# Nanobody mutations at the surface of SdhE

The target, the FAD assembly factor SdhE from *Piscirickettsia*, presents a surface where hydrophobic side chains lie beside charged ones. A binder must cover the former without leaving the latter short of polar partners.

Target sequence: MLLDSDSKRLRWACRRGMLELDLVLQPYVEKAYDGSSDRHKELFCKLLAEADQDLFIWFTQRETPKDSELADIVKVVLEYTQL

Starting nanobody: QVQLVETGGGLVQAGGSLRLSCAASGNISSILIMGWFRQAPGKQRELVAAILGPRSTAYADSVKGRFTISRDNTKGSVYLQMNSLKPEDTAVYYCAALVRAIRSLEYDYWGRGTQVTVSS

Computed backbone of the complex, before any changes:
């Protein structure tokens, strides 16, 4: 099924070189992504294209993304992890 | 300001277990992530385990299934239960805390470290 293939590909893409990112990305992908809106799904895939260093800074709330779409999805992911 | 103090290190035979404790004090409400790092002689320091809240943990592949990180929500203490220890686990183990609002890629506060030695 294409949905299962996309989910597996997405979970693989969430495995980053930084363990800190796994703390945030893996719970979201495993438990929230499939139930999220089409807009959030598109924005999450856009977010995963960003560099690990940028993701780290955003998820640890040291900076907010300048791109408003990235800022929206970062907030959604952080709210799911109760940050 | 956050202060971190590790305890629980020591000498143990291969196959044995140790439990490391990290006591945090000061402005502990600012802590986002707690982690355990280790550094063996001649090697780079590596993150071994990290915890965000009570549900989210991550482990280096070399320790998965053998090490468990946990947190006492009421005391701000973090623990590392190390089972099935191997000589290659020998290292100085450091507790580290990552807090919000500091522009850095590094953990913000570090303990002094505790030696773990696993004899064959």
């Amino acid at each position: 099924m294409l949905l299962d293939s996309d989910s597996k590909r997405l979970r693989w893409a969430c495995r980053r070189g930084m363990l800190e990112l796994d703390l945030v990305l893996q719970p979201y992908v495993e438990k929230a992504y499939d139930g999220s809106s089409d807009r959030h799904k598109e924005l999450f895939c856009k977010l995963l294209a960003e560099a690990d260093q940028d993701l780290f800074i955003w998820f640890t709330q040291r900076e907010t993304p300048k791109d408003s779409e990235l800022a929206d999805i970062v907030k959604v992911v952080l709210e799911y992890t109760q940050l | 300001q956050v202060q971190l103090v590790e305890t629980g290190g020591g000498l143990v035979q291969a196959g044995g277990s140790l439990r490391l404790s990290c006591a945090a004090s000061g402005n502990i409400s600012s802590i986002l992530i707690m982690g355990w790092f280790r550094q063996a002689p001649g090697k780079q320091r590596e993150l071994v385990a990290a915890i965000l809240g009570p549900r989210s943990t991550a482990y280096a592949d070399s320790v998965k299934g053998r090490f468990t990180i946990s947190r006492d929500n009421t005391k701000g203490s973090v623990y590392l239960q190390m089972n099935s220890l191997k000589p290659e686990d020998t290292a100085v183990y450091y507790c580290a805390a990552l807090v919000r609002a500091i522009r850095s890629l590094e953990y913000d506060y570090w303990g002094r470290g505790t030696q773990v030695t696993v004899s064959s």

Residues are numbered sequentially along each chain, not by an antibody scheme. All structures and binding outcomes here are computed, with no measurement behind them. Each mutant is compared with its parent, the best design up to that point.

## L52Y

Binder Leu52, in CDR2, rests against target Leu23 and Leu83. Predicted affinity for the L52Y variant goes down. The mutant cannot be placed reliably, so its contacts are unknown, though the ring may be too bulky here.

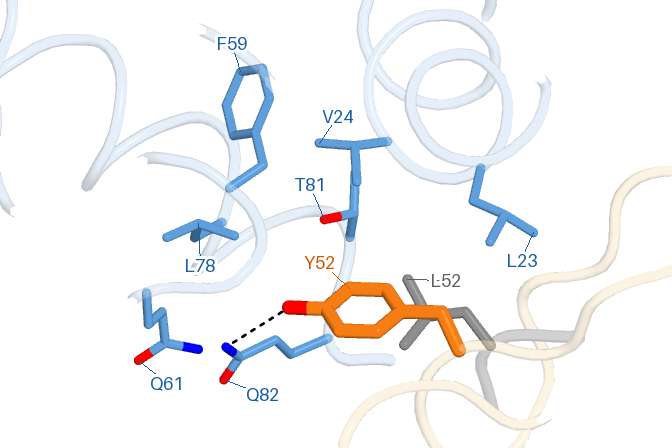
L52Y near target Leu23, Val24 and Thr81, with the old side chain gray, the new one orange and target residues blue. Throughout, dashed lines are the polar contacts of just the one model drawn; the description keeps to bonds found in a majority of the models.

## L98I

Binder Leu98, in CDR3, contacts target Phe56, Thr60 and Arg62. The L98I mutation leaves predicted affinity about the same and is not retained. Isoleucine keeps Phe56 and Thr60 but loses Arg62, while binder Asp61 gains a salt bridge to target Arg15. Either aliphatic isomer seems to fit.

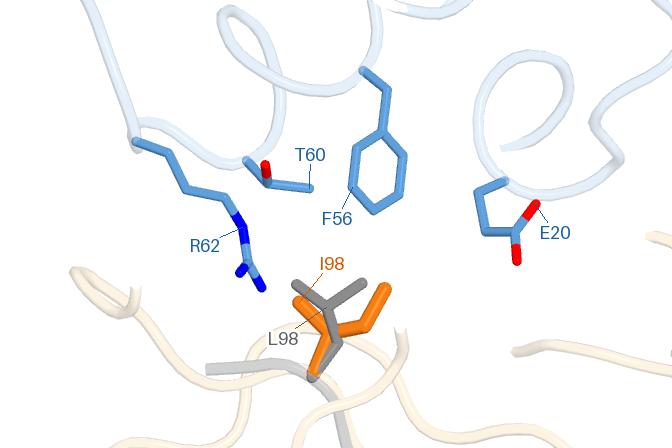
L98I with target Glu20, Phe56, Thr60 and Arg62.

## I102G

Binder Ile102, in CDR3, hydrogen-bonds to target Arg62 through its backbone. The prediction for I102G is enhanced binding, and this mutant becomes the parent. Glycine only grazes Arg62, and binder Leu105 loses target Ile57. The contacts do not explain the gain, which may come from greater backbone freedom.

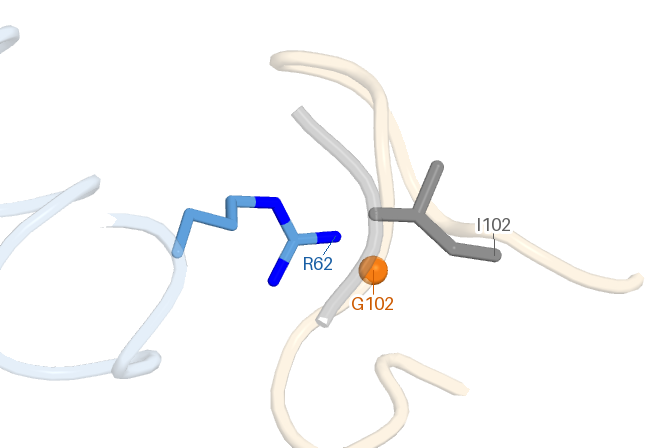
I102G with target Arg62.

## A58Y

Binder Ala58, in CDR2, lies against target Leu19 and Leu23. Our model estimates that A58Y sharply diminishes binding. No dependable complex emerges, plausibly because a space suited to a methyl group cannot hold a phenol ring.

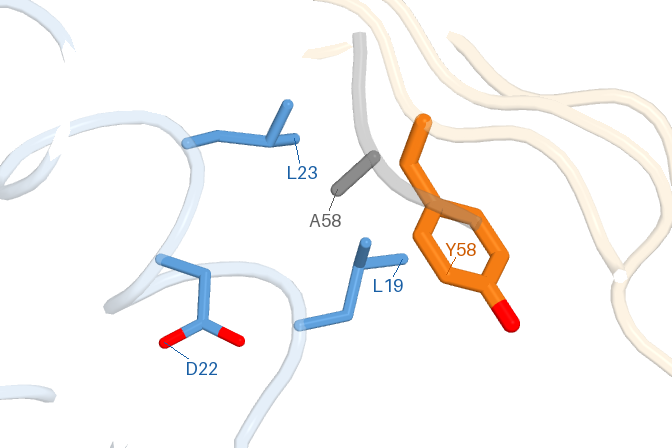
A58Y with target Leu19, Asp22 and Leu23.

## G102D

Binder Gly102 makes only slight contact with target Arg62. With G102D in place, predicted binding is weaker than for the parent. Aspartate brushes target Ile57, and binder Ser104 and Asp108 lose their bonds to Arg62. New contacts, including a salt bridge from binder Arg103 to target Asp54, apparently fail to compensate. Since isoleucine also trails glycine, the loop may prefer no side chain here.

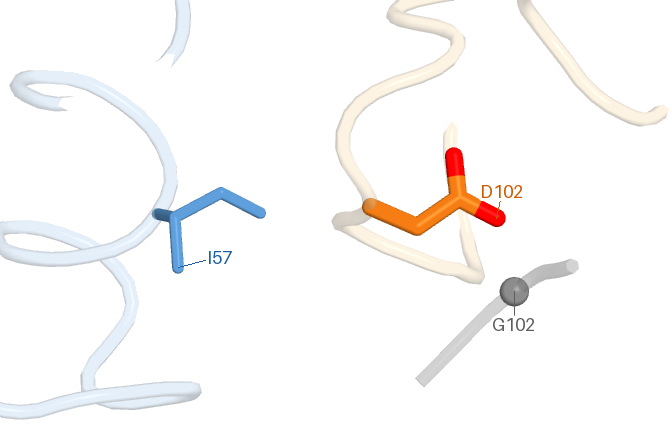
G102D with target Ile57, the old binder laid onto the new pose.

## L105N

Binder Leu105, in CDR3, leans on target Phe56. Given L105N, the model expects diminished binding. Asparagine only skims target Gln53, Phe56 and Ile57, although binder Arg100 gains contact with target Gln61. A polar amide is probably a poor substitute for leucine against an aromatic ring.

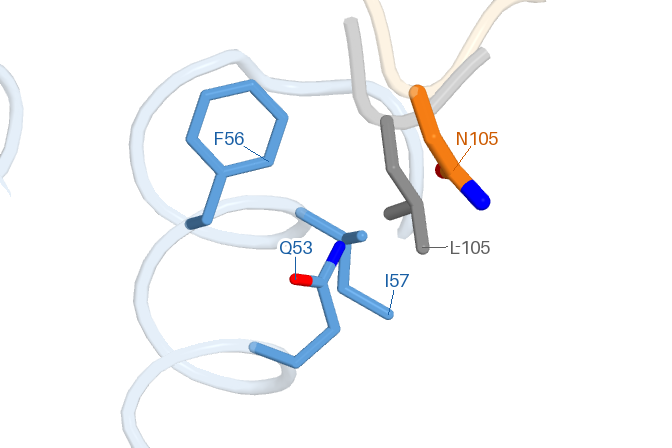
L105N with target Gln53, Phe56 and Ile57.

## E106Y

Binder Glu106, in CDR3, has only marginal contact with target Arg62. Predicted affinity for the E106Y variant goes up, making I102G/E106Y the parent. Tyrosine lies against target Met18, Glu20 and Phe56, hydrogen-bonds to Glu20, and bonds to Arg62 through its backbone. Binder Leu105 gives up Phe56, while binder Leu52 reaches target Val24. The gain likely reflects a side chain that both covers nonpolar surface and donates a hydrogen bond to a carboxylate.

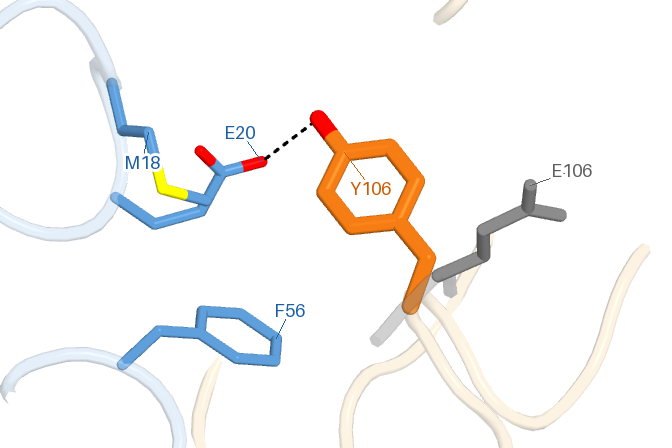
E106Y with target Met18, Glu20 and Phe56.

## Y107F

Binder Tyr107, in CDR3, rests on target Glu20 and hydrogen-bonds to it. The Y107F mutation severely compromises predicted affinity. The ring still touches Glu20, but the hydrogen bond is gone, and binder Leu32, Ile33 and Leu52 lose target Thr60, Glu20 and Val24, respectively. The hydroxyl appears to satisfy a covered charge and help seat the nanobody.

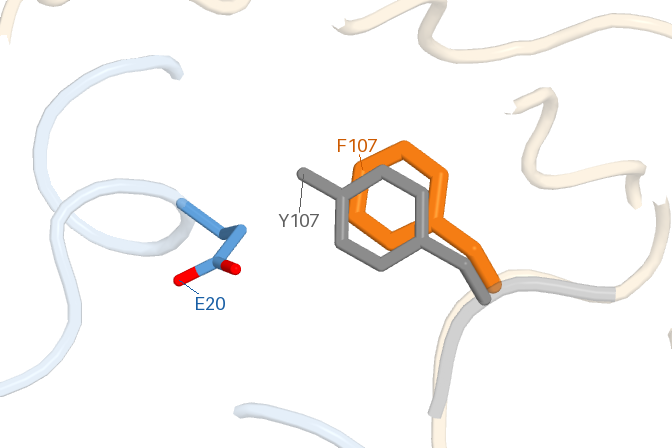
Y107F with target Glu20.

## Y106F

Binder Tyr106 contacts target Met18, Glu20 and Phe56, with hydrogen bonds to Glu20 and, through its backbone, Arg62. For Y106F, the prediction is reduced binding. Only the backbone bond survives. Because the packing disappears along with the hydroxyl, the bond to Glu20 probably holds the ring in place.

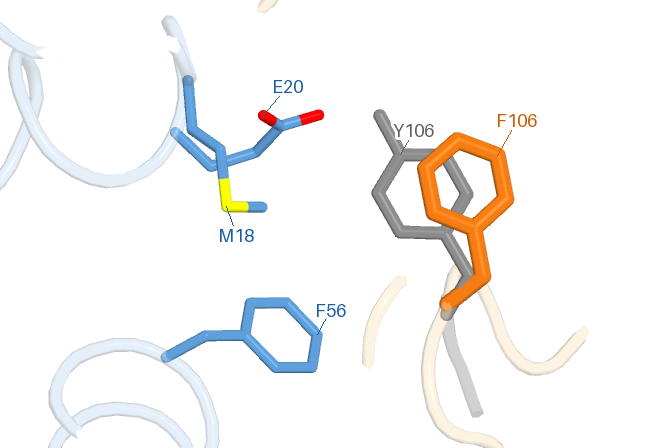
Y106F with target Met18, Glu20 and Phe56.

## A101V

Binder Ala101, in CDR3, forms a backbone-to-backbone hydrogen bond with target Thr60. Our model estimates that A101V greatly diminishes binding. The mutant has no trustworthy placement. Valine branches right beside the backbone and may obstruct the close approach that this bond requires.

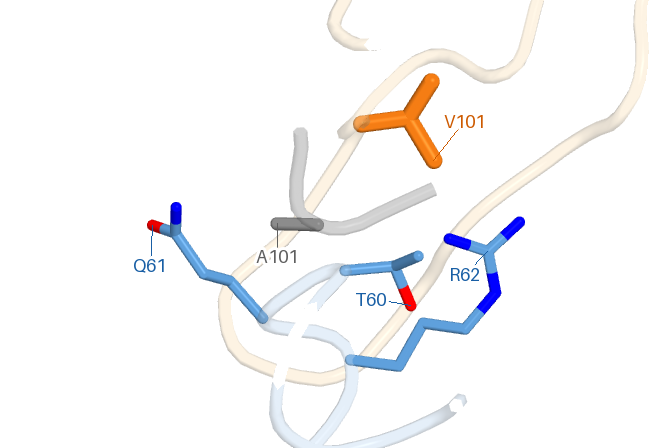
A101V with target Thr60, Gln61 and Arg62, the variant laid onto the earlier design's pose.

## Y107W

Binder Tyr107 provides both packing and a hydrogen bond at target Glu20. With Y107W in place, modelled binding is weaker than for the parent. Tryptophan keeps both interactions, while contact with Glu20 passes from binder Ile33 to binder Leu47. The penalty is smaller than for phenylalanine, suggesting that a donor matters most and that the larger indole fits less well than tyrosine.

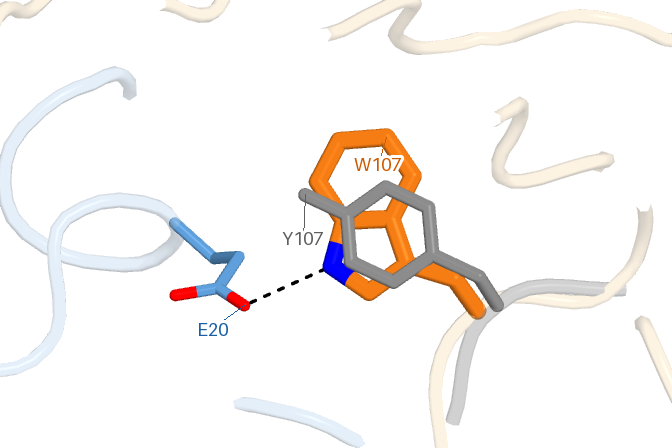
Y107W with target Glu20.

## L98Y

In this parent, binder Leu98 touches target Phe56 and Thr60. Given L98Y, the model expects diminished binding. Tyrosine keeps these contacts, reaches target Arg62, and hydrogen-bonds to Thr60 and Arg62. However, binder Leu32, Ile33 and Leu52 lose target Leu83, Glu20 and Val24, respectively. Despite some new contacts elsewhere, the ring seems to disturb the overall fit.

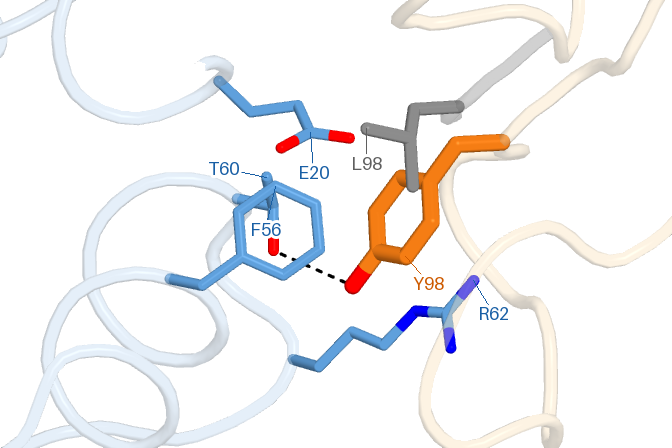
L98Y with target Glu20, Phe56, Thr60 and Arg62.

## A101Y

Binder Ala101 meets target Thr60 through a hydrogen bond between their backbones. Predicted affinity for the A101Y variant goes down. Tyrosine contacts target Gln61, but the backbone bond is lost. Both replacements suggest that alanine suits this close approach. Tyrosine costs less than the smaller valine, so branching may matter as well as size.

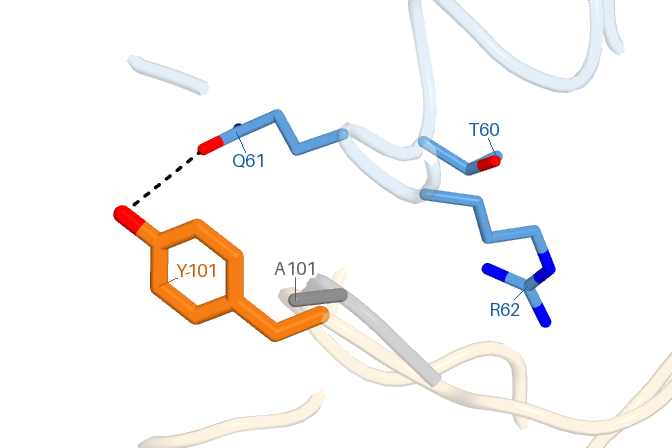
A101Y with target Thr60, Gln61 and Arg62.

## S56Y

Binder Ser56, in CDR2, hydrogen-bonds to the backbone of target Leu23. The S56Y mutation strongly boosts predicted affinity, and S56Y/I102G/E106Y becomes the parent. Tyrosine trades that bond for one to target Glu30 and lies along target Gln26, Pro27 and Glu30. Binder Leu32, Leu52 and Arg100 also engage target Thr81, while Leu32 releases target Leu83 and Arg100 releases target Gln61. The likely benefit is broader coverage of the helix, with a ring against proline and a hydroxyl paired with a carboxylate.

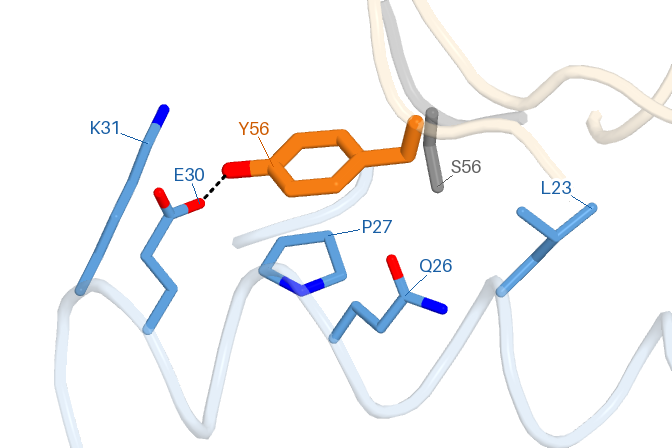
S56Y with target Leu23, Gln26, Pro27, Glu30 and Lys31.

## L98Y on the S56Y/I102G/E106Y parent

Binder Leu98 now contacts target Glu20, Phe56 and Thr60. The prediction for L98Y in this background is greatly reduced binding. Tyrosine again hydrogen-bonds to target Thr60 and Arg62, but does not touch Glu20. Binder Leu32, Ile33 and Leu52 lose target Thr81, Leu23 and Val24, respectively, although other contacts form. As before, local hydrogen bonds seem not to repay the displacement of CDR1 and CDR2 contacts.

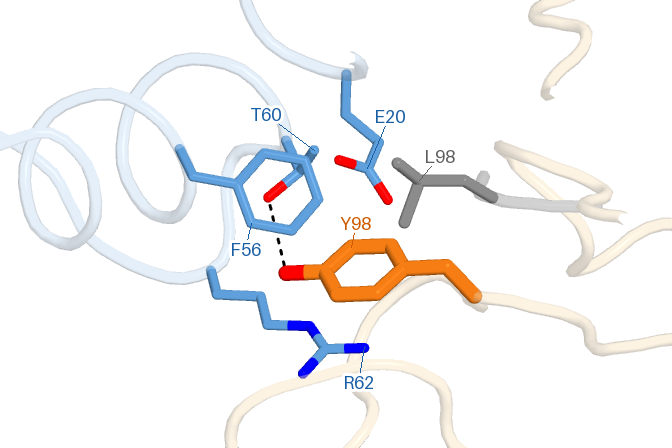
L98Y with target Glu20, Phe56, Thr60 and Arg62.

## P54A

Binder Pro54, in CDR2, touches target Leu83. Our model estimates that P54A leaves binding essentially unchanged, and the parent is kept. Alanine makes no persistent target contact, so this interaction with the target's last residue probably contributes little.

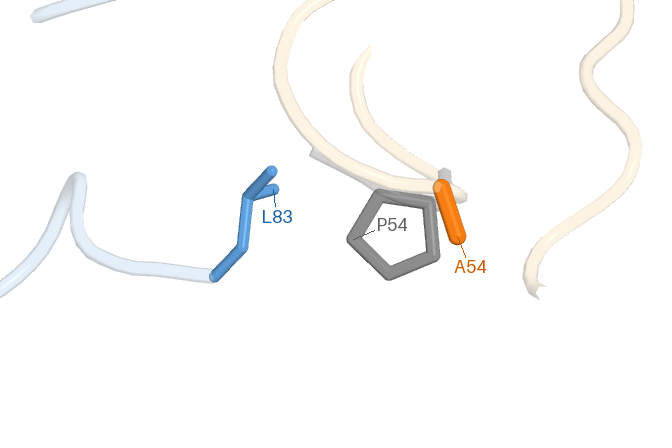
P54A with target Leu83.

## Final design and preferences of the site

The best design is S56Y/I102G/E106Y. Its predicted binding is far stronger than that of the starting nanobody, and its interface is modelled with confidence.

Final sequence: QVQLVETGGGLVQAGGSLRLSCAASGNISSILIMGWFRQAPGKQRELVAAILGPRYTAYADSVKGRFTISRDNTKGSVYLQMNSLKPEDTAVYYCAALVRAGRSLYYDYWGRGTQVTVSS

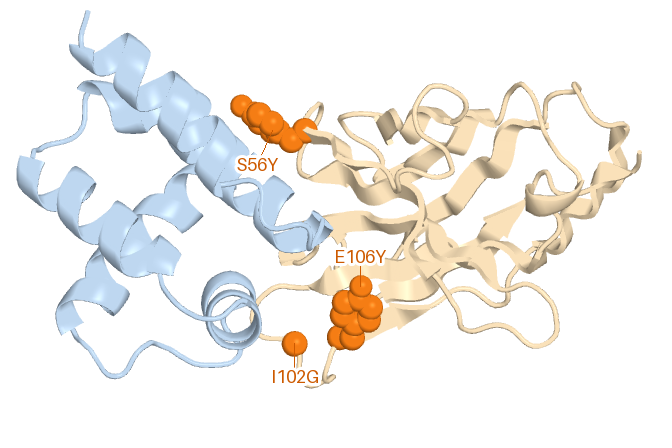
The whole final complex, with the target pale blue, the binder pale orange and side chains that differ from the start as orange spheres.

The predictions favor tyrosine at binder positions 56, 106 and 107, where a ring covers target surface and a hydroxyl meets a glutamate. Binder Tyr56 serves target Glu30, while binder Tyr106 and Tyr107 share target Glu20. Target Arg62 is held by CDR3 backbone hydrogen bonds and a salt bridge from binder Asp108.

Elsewhere, the predictions favor compact side chains on the binder: leucine at 52 and alanine at 58 against target Leu23, leucine or isoleucine at 98 against target Phe56 and Thr60, alanine at 101 and glycine at 102. Leucine is preferred to asparagine at 105, as tested before Tyr106 took over its contact, and position 54 tolerates alanine.

They disfavor tyrosine at 52, 58, 98 and 101, valine at 101, aspartate at 102, tryptophan at 107, and removal of either hydroxyl facing target Glu20. On this surface, a larger side chain appears to help only where it adds contact without displacing its neighbors.